Q: The target is the PRD domain of Escherichia coli stationary phase-inducible protein CsiE.

Target sequence: QRDRQLRQSIKRLVNHFRELGNVRFYDEQGLCDQLYTHLAQALNRSLFAIGIDNTLPEEFARLYPRLVRTTRAALAGFESEYGVHLSDEESGLVAVIFGAWLMQENDL

Starting minibinder sequence: MSKEELRKQKRFGRALALILIMSIDLKDNSEAILKIIEDVANKEPEDVKALLEEFYDSVKGLSGEEILDSLIKAMRKFFKETKKYLPNKFD

Modelled complex:
């Protein structure tokens, strides 16, 4: 089913980001749920050529360019699976989500 | 900041991000955004819930676009205040 497929695609996305960044996340199930909420909407917006209009992703890219670039790299497989190219605004919100869930290097 | 305060702030930031994501299409519907804030707050521990209720009160009565602007400002503040706790490779 589509929902099960999307959840699996998101697990692959999270795994890819974790490998590229060599990082860990606080609550990986919560992360996947939040990504599902965003990416389900982002795929729907992409289907109807609807954009989102906010400046947070652009400012975030200036503050955290490596996080944004790593997010784009991790998203490449997801985009290929769905035949879409997510806008900078959409991919930037994925980076914001990843940033909010990242564990610090010294977290135990 | 203390480890306990950082945990609280990180959980608050994650909740704000969820609210923003769920609300990004709703700039013409302040009531729907306020309901989302309330629903997210009700799923949080008491200390984070209190922060979200404070945010709710600060934006109650604003237009949906103004609430979204406030969410973005709160997210910006969250990332600015927690930047030094990200893995250094992502600074």
């Amino acid at each position: 089913q589509r929902d099960r497929q999307l959840r699996q695609s998101i697990k692959r996305l999270v795994n890819h980001f974790r490998e590229l960044g060599n990082v860990r996340f606080y609550d990986e199930q919560g992360l996947c749920d939040q990504l599902y909420t965003h990416l389900a909407q982002a795929l729907n917006r992409s289907l109807f050529a609807i954009g989102i209009d906010n400046t947070l992703p652009e400012e975030f890219a200036r503050l955290y360019p490596r996080l944004v670039r790593t997010t784009r790299a991790a998203l490449a497989g997801f985009e290929s699976e769905y035949g879409v190219h997510l806008s900078d605004e959409e991919s930037g919100l994925v980076a914001v989500i990843f940033g909010a869930w990242l564990m610090q290097e010294n977290d135990l | 900041m203390s480890k306990e305060e950082l945990r609280k702030q990180k959980r608050f930031g994650r909740a704000l991000a969820l609210i923003l994501i769920m609300s990004i299409d709703l700039k013409d519907n302040s009531e729907a955004i306020l309901k989302i804030i309330e629903d997210v707050a009700n799923k949080e521990p008491e200390d984070v819930k209190a922060l979200l209720e404070e945010f709710y009160d600060s934006v109650k009565g604003l237009s949906g676009e103004e609430i979204l602007d406030s969410l973005i400002k709160a997210m910006r503040k969250f990332f600015k205040e927690t930047k030094k706790y990200l893995p250094n490779k992502f600074d």

All structures and binding effects here are computed estimates, untested by experiment.

Is the binder variant P87K/D91F worth pursuing?

A: No, it is predicted to bind worse than the start. Binder P87 rests against target V23 and L102, whereas lysine meets L108. F91 gains target Y64, G99, L102 and M103, but the binder shifts and loses hydrogen bonds to G99 and Q34, which may outweigh that gain.

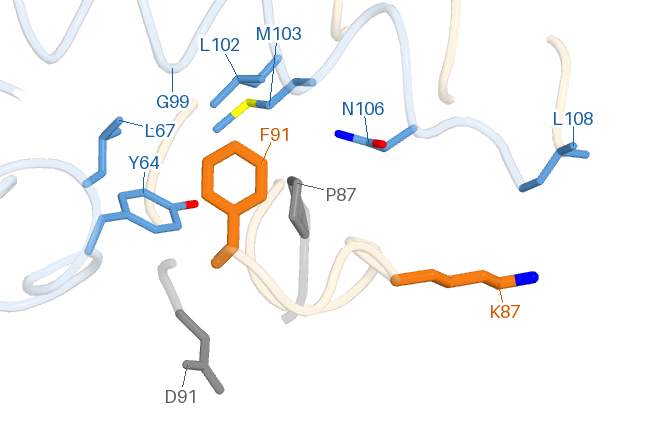
P87K and D91F near target Y64, L102, M103 and L108, with old side chains gray, new ones orange and target residues blue. These views use one predicted model apiece and draw its polar contacts as dashes; only those that persist from model to model count as bonds in the text.

Q: Compared with the start, does R7K/A17V improve binding?

A: Yes, predicted binding improves, and both mutations carry forward. Binder A17 only grazes target Q34, while valine reaches Q34, V96 and I97. Neither residue at position 7 makes a lasting contact, so filling this largely hydrophobic patch is the likelier explanation, though the mutations are not separated.

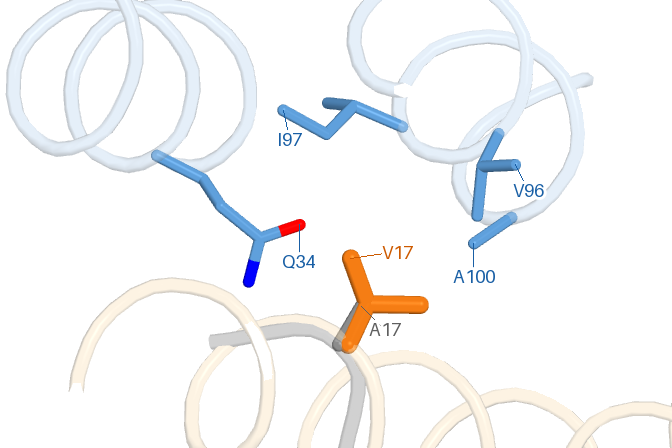
A17V beside target Q34, V96, I97 and A100.

Q: Does R14K/K84E/Y85E represent an improvement?

A: No, a large predicted regression. Binder K14 stays against target A100 and W101 but trades the backbone hydrogen bond to Q34 for bonds to Y26 and Q104. Position 85 moves from target Q104 to M103 and N106, and 84 remains unengaged. Binder V17 also loses Q34 and I97, suggesting a poorly seated first helix.

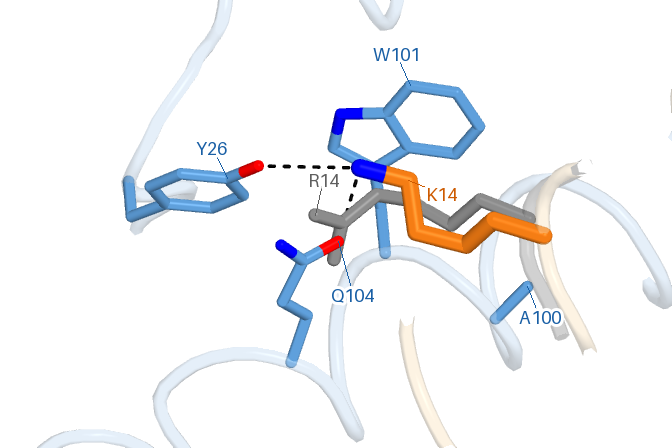
R14K beside target Y26, A100, W101 and Q104.

Q: Is R76L/Y85I/F90M worth pursuing?

A: Not for binding, which is predicted to be about unchanged. Binder L76 replaces a salt bridge to target E59 with packing against L56 and E59. M90 keeps phenylalanine's target partners and adds G21, while I85 loses Q104. Gains and losses may cancel.

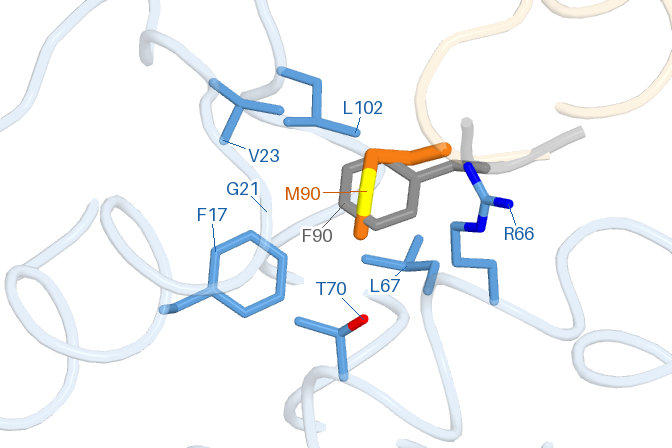
F90M among target F17, G21, L67 and T70.

Q: Against the best design so far, does R76Y alone improve binding?

A: No, modeled binding is on a par. Tyrosine lies against target E59 without arginine's salt bridge, suggesting that this charge pair is dispensable.

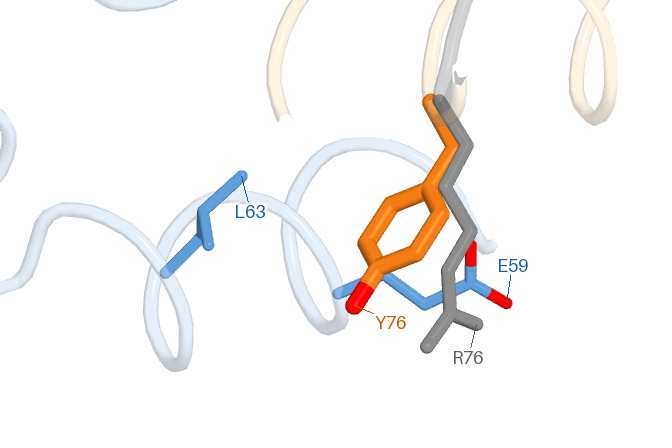
R76Y near target E59 and L63.

Q: Is K10G/I21L an improvement?

A: No, a predicted regression. Binder G10 loses lysine's hydrogen bond to the target G99 backbone, and L21 loses target T37. The salt bridge from binder D25 to target R45 also disappears. Glycine may loosen the helix, or leucine's different branching may fit less well.

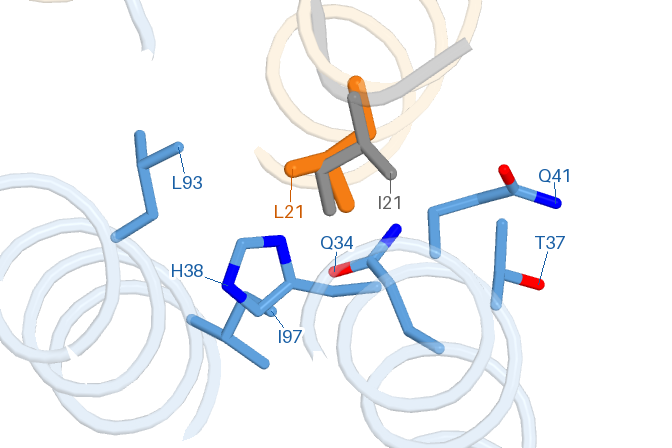
I21L beside target Q34, T37, H38 and I97.

Q: Is P87S/N88Y/K89F worth pursuing?

A: Not for binding; the prediction is about the same. Binder S87 gives up target V23 and L102, but F89 covers both, along with F17, G21, L67 and T70, at the cost of lysine's hydrogen bonds. Binder Y88 meets target R66 and bonds to the N22 backbone. The loop seems to exchange one set of contacts for a comparable one.

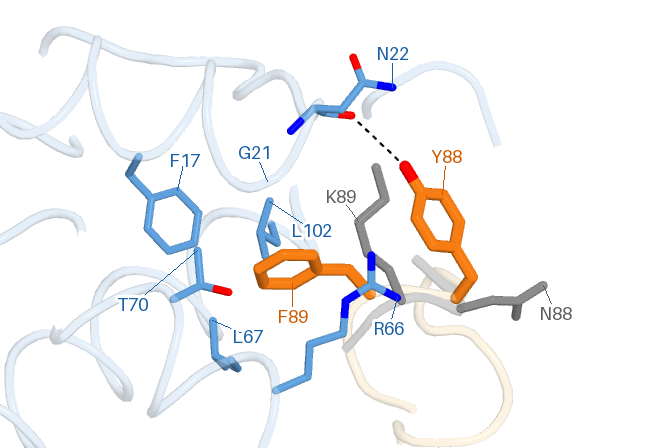
N88Y and K89F near target F17, N22, R66 and L102.

Q: Does Y85N bind better than the best design so far?

A: No, predicted binding declines. Asparagine keeps tyrosine's contact with target Q104 and even adds a backbone hydrogen bond. However, binder K89 loses its hold on target G21, so the cost may lie in rearranging the neighboring loop.

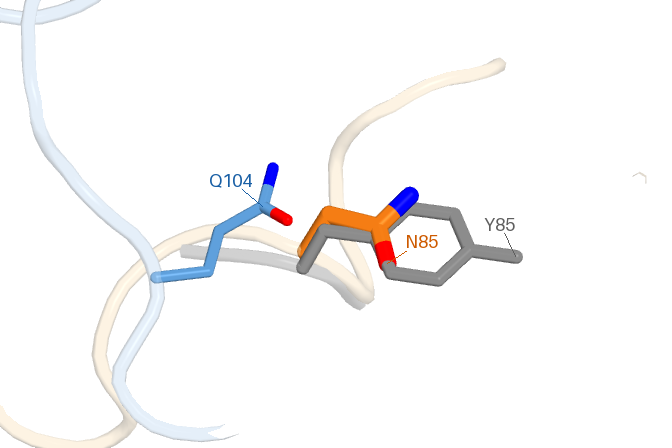
Y85N beside target Q104.

Q: Does L86S represent an improvement?

A: No, computed binding is neither better nor worse. Binder L86 touches target Y64 and L102, while serine touches M103. The binder's first helix loses some contacts but gains others with target Q104 and L108, perhaps compensating.

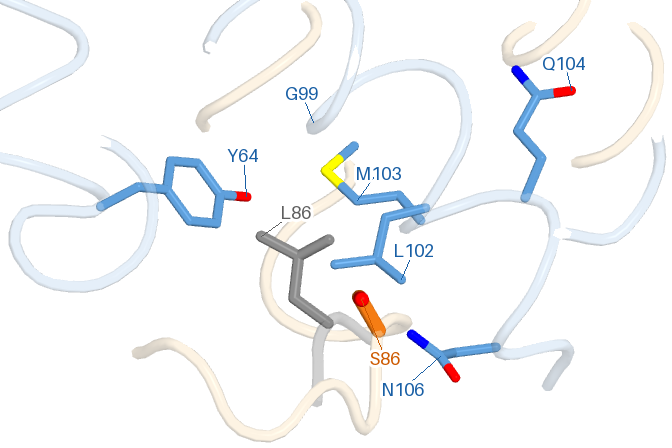
L86S near target Y64, L102 and M103.

Q: Is I72N worth pursuing?

A: Yes, it is predicted to bind better, and it joins R7K/A17V. Isoleucine leans on target L56, whereas asparagine hydrogen-bonds to target N54. The binder's I21 backbone also gains a bond to target Q41. An amide plausibly suits position 72 because a polar partner is within reach.

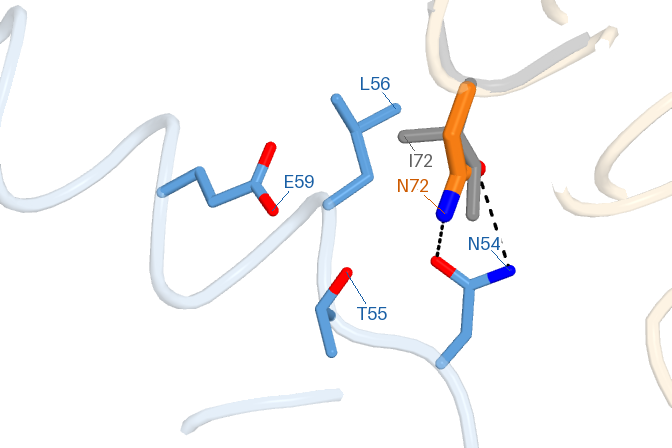
I72N beside target N54 and L56.

Q: Compared with that design, does K10I/R76L/F90M improve binding?

A: Yes, modeled binding improves, and all three are kept. Binder I10 trades a hydrogen bond to the target L102 backbone for packing against M103. L76 swaps the E59 salt bridge for contact with target L56 and E59, while M90 gains target G21 and loses R66 and L102. R76L/F90M gives no gain alongside Y85I, which hints at a role for K10I, but the designs also differ at positions 72 and 85.

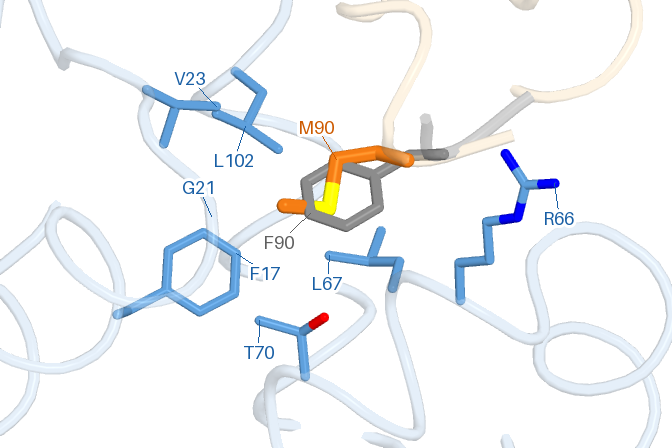
F90M among target F17, G21, R66, L67, T70 and L102.

Q: Is R14I/K80W/M90T an improvement?

A: No, expected binding stays level. Binder I14 retains the backbone bond to target Q34 and packing against A100 and W101, but loses arginine's bonds to the A100 and M103 backbones. W80 touches target L63 as lysine does. T90 gives up target F17 and T70 while gaining L102 and a backbone bond to L67, possibly an even trade.

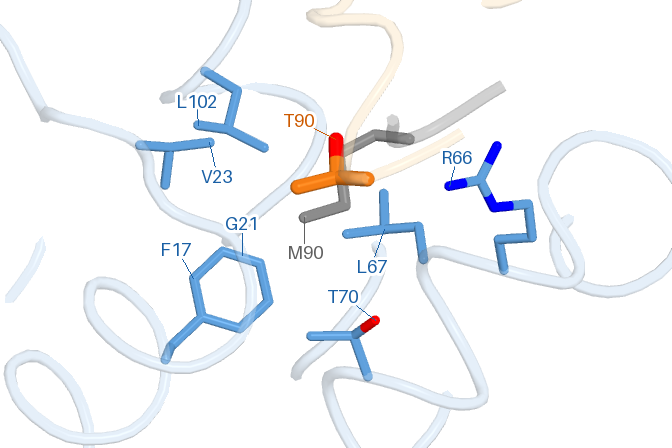
M90T near target F17, G21, L67 and L102.

Q: Is T82M/L86F worth pursuing?

A: Yes, it is predicted to bind slightly better, and both carry forward. Binder M82 touches target M103, as threonine does. F86 keeps M103 and moves from target Y64 and L102 to Q104 and L108. Larger nonpolar side chains may cover this stretch better, though neither can be credited alone.

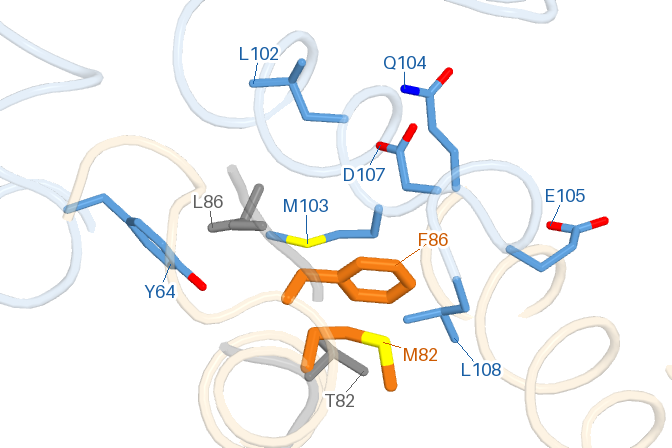
T82M and L86F near target M103, Q104 and L108.

Q: Against the best design so far, does L76K improve binding?

A: No, predicted binding is on a par, so leucine stays. Lysine restores a salt bridge to target E59 but gives up L56, and binder K83 loses target L63 and Y64. Again, the charge pair seems to offer no net advantage.

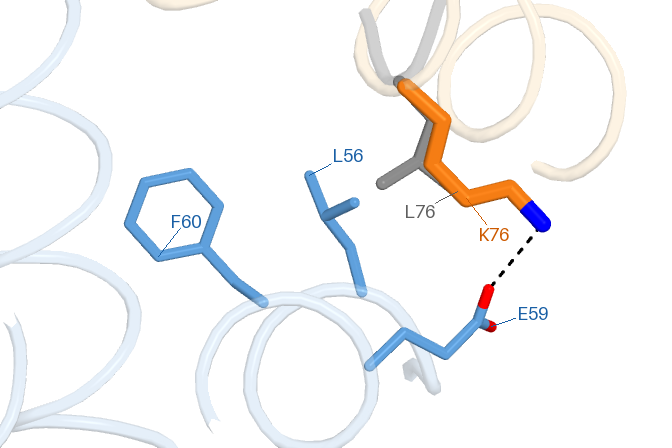
L76K beside target L56, E59 and F60.

Q: Does F12Y/I24Q/K89L represent an improvement?

A: No, modeled binding is neither better nor worse. Binder position 12 has no stable target contact either way. Q24 loses target I52 but hydrogen-bonds to N54 and reaches L93. L89 exchanges a salt bridge with target D107 for contact with Y64. These changes appear to balance.

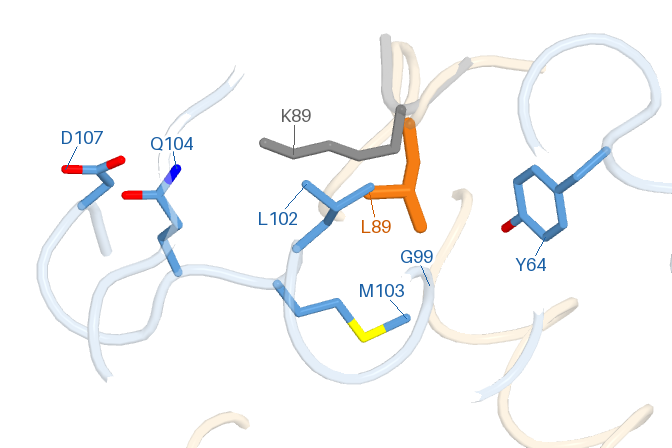
K89L near target Y64, L102, M103 and D107.

Q: Which design is best overall?

A: The one carrying R7K/K10I/A17V/I72N/R76L/T82M/L86F/F90M. It is predicted to bind far better than the start, with a confidently modeled interface.

Its sequence: MSKEELKKQIRFGRALVLILIMSIDLKDNSEAILKIIEDVANKEPEDVKALLEEFYDSVKGLSGEEILDSLNKAMLKFFKEMKKYFPNKMD

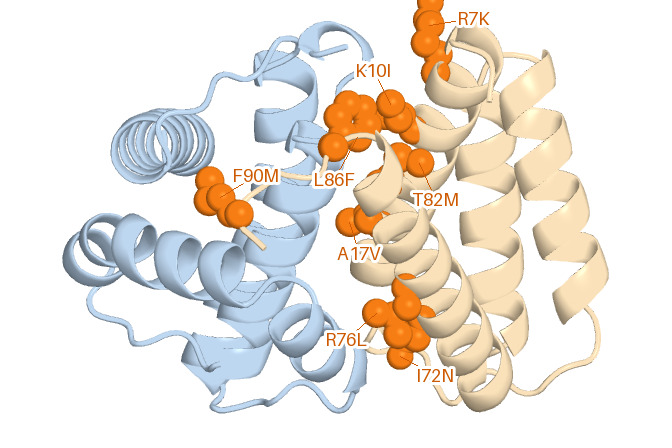
The final complex, with the target pale blue, the binder pale orange and side chains that differ from the start as orange spheres.

Q: What does this target want from a binder?

A: The predictions favor a largely nonpolar face, formed by two helices and a loop, with well-placed polar partners. On the binder's first helix, they favor branched hydrophobic residues: I10 against target M103, V17 against V96 and I97, and I21 against T37, H38 and I97. Binder R14 lies on target A100 and W101, and binder D25 pairs with target R45.

On the fourth helix, aromatic F79, which is never varied, spans target F60, Y64, V96 and M103, and position 72 favors asparagine bonding to target N54. Bulky M82 and F86 together help slightly around target M103, while binder M90 occupies the patch formed by target F17, L67 and T70. Position 76 accepts positively charged or uncharged side chains.

The predictions disfavor replacing binder Y85 with asparagine, as well as the combinations P87K/D91F, K10G/I21L and especially R14K/K84E/Y85E. Each gains some contacts while disturbing others, so the favored approach is to add packing or hydrogen bonds while keeping the rest of the binder seated.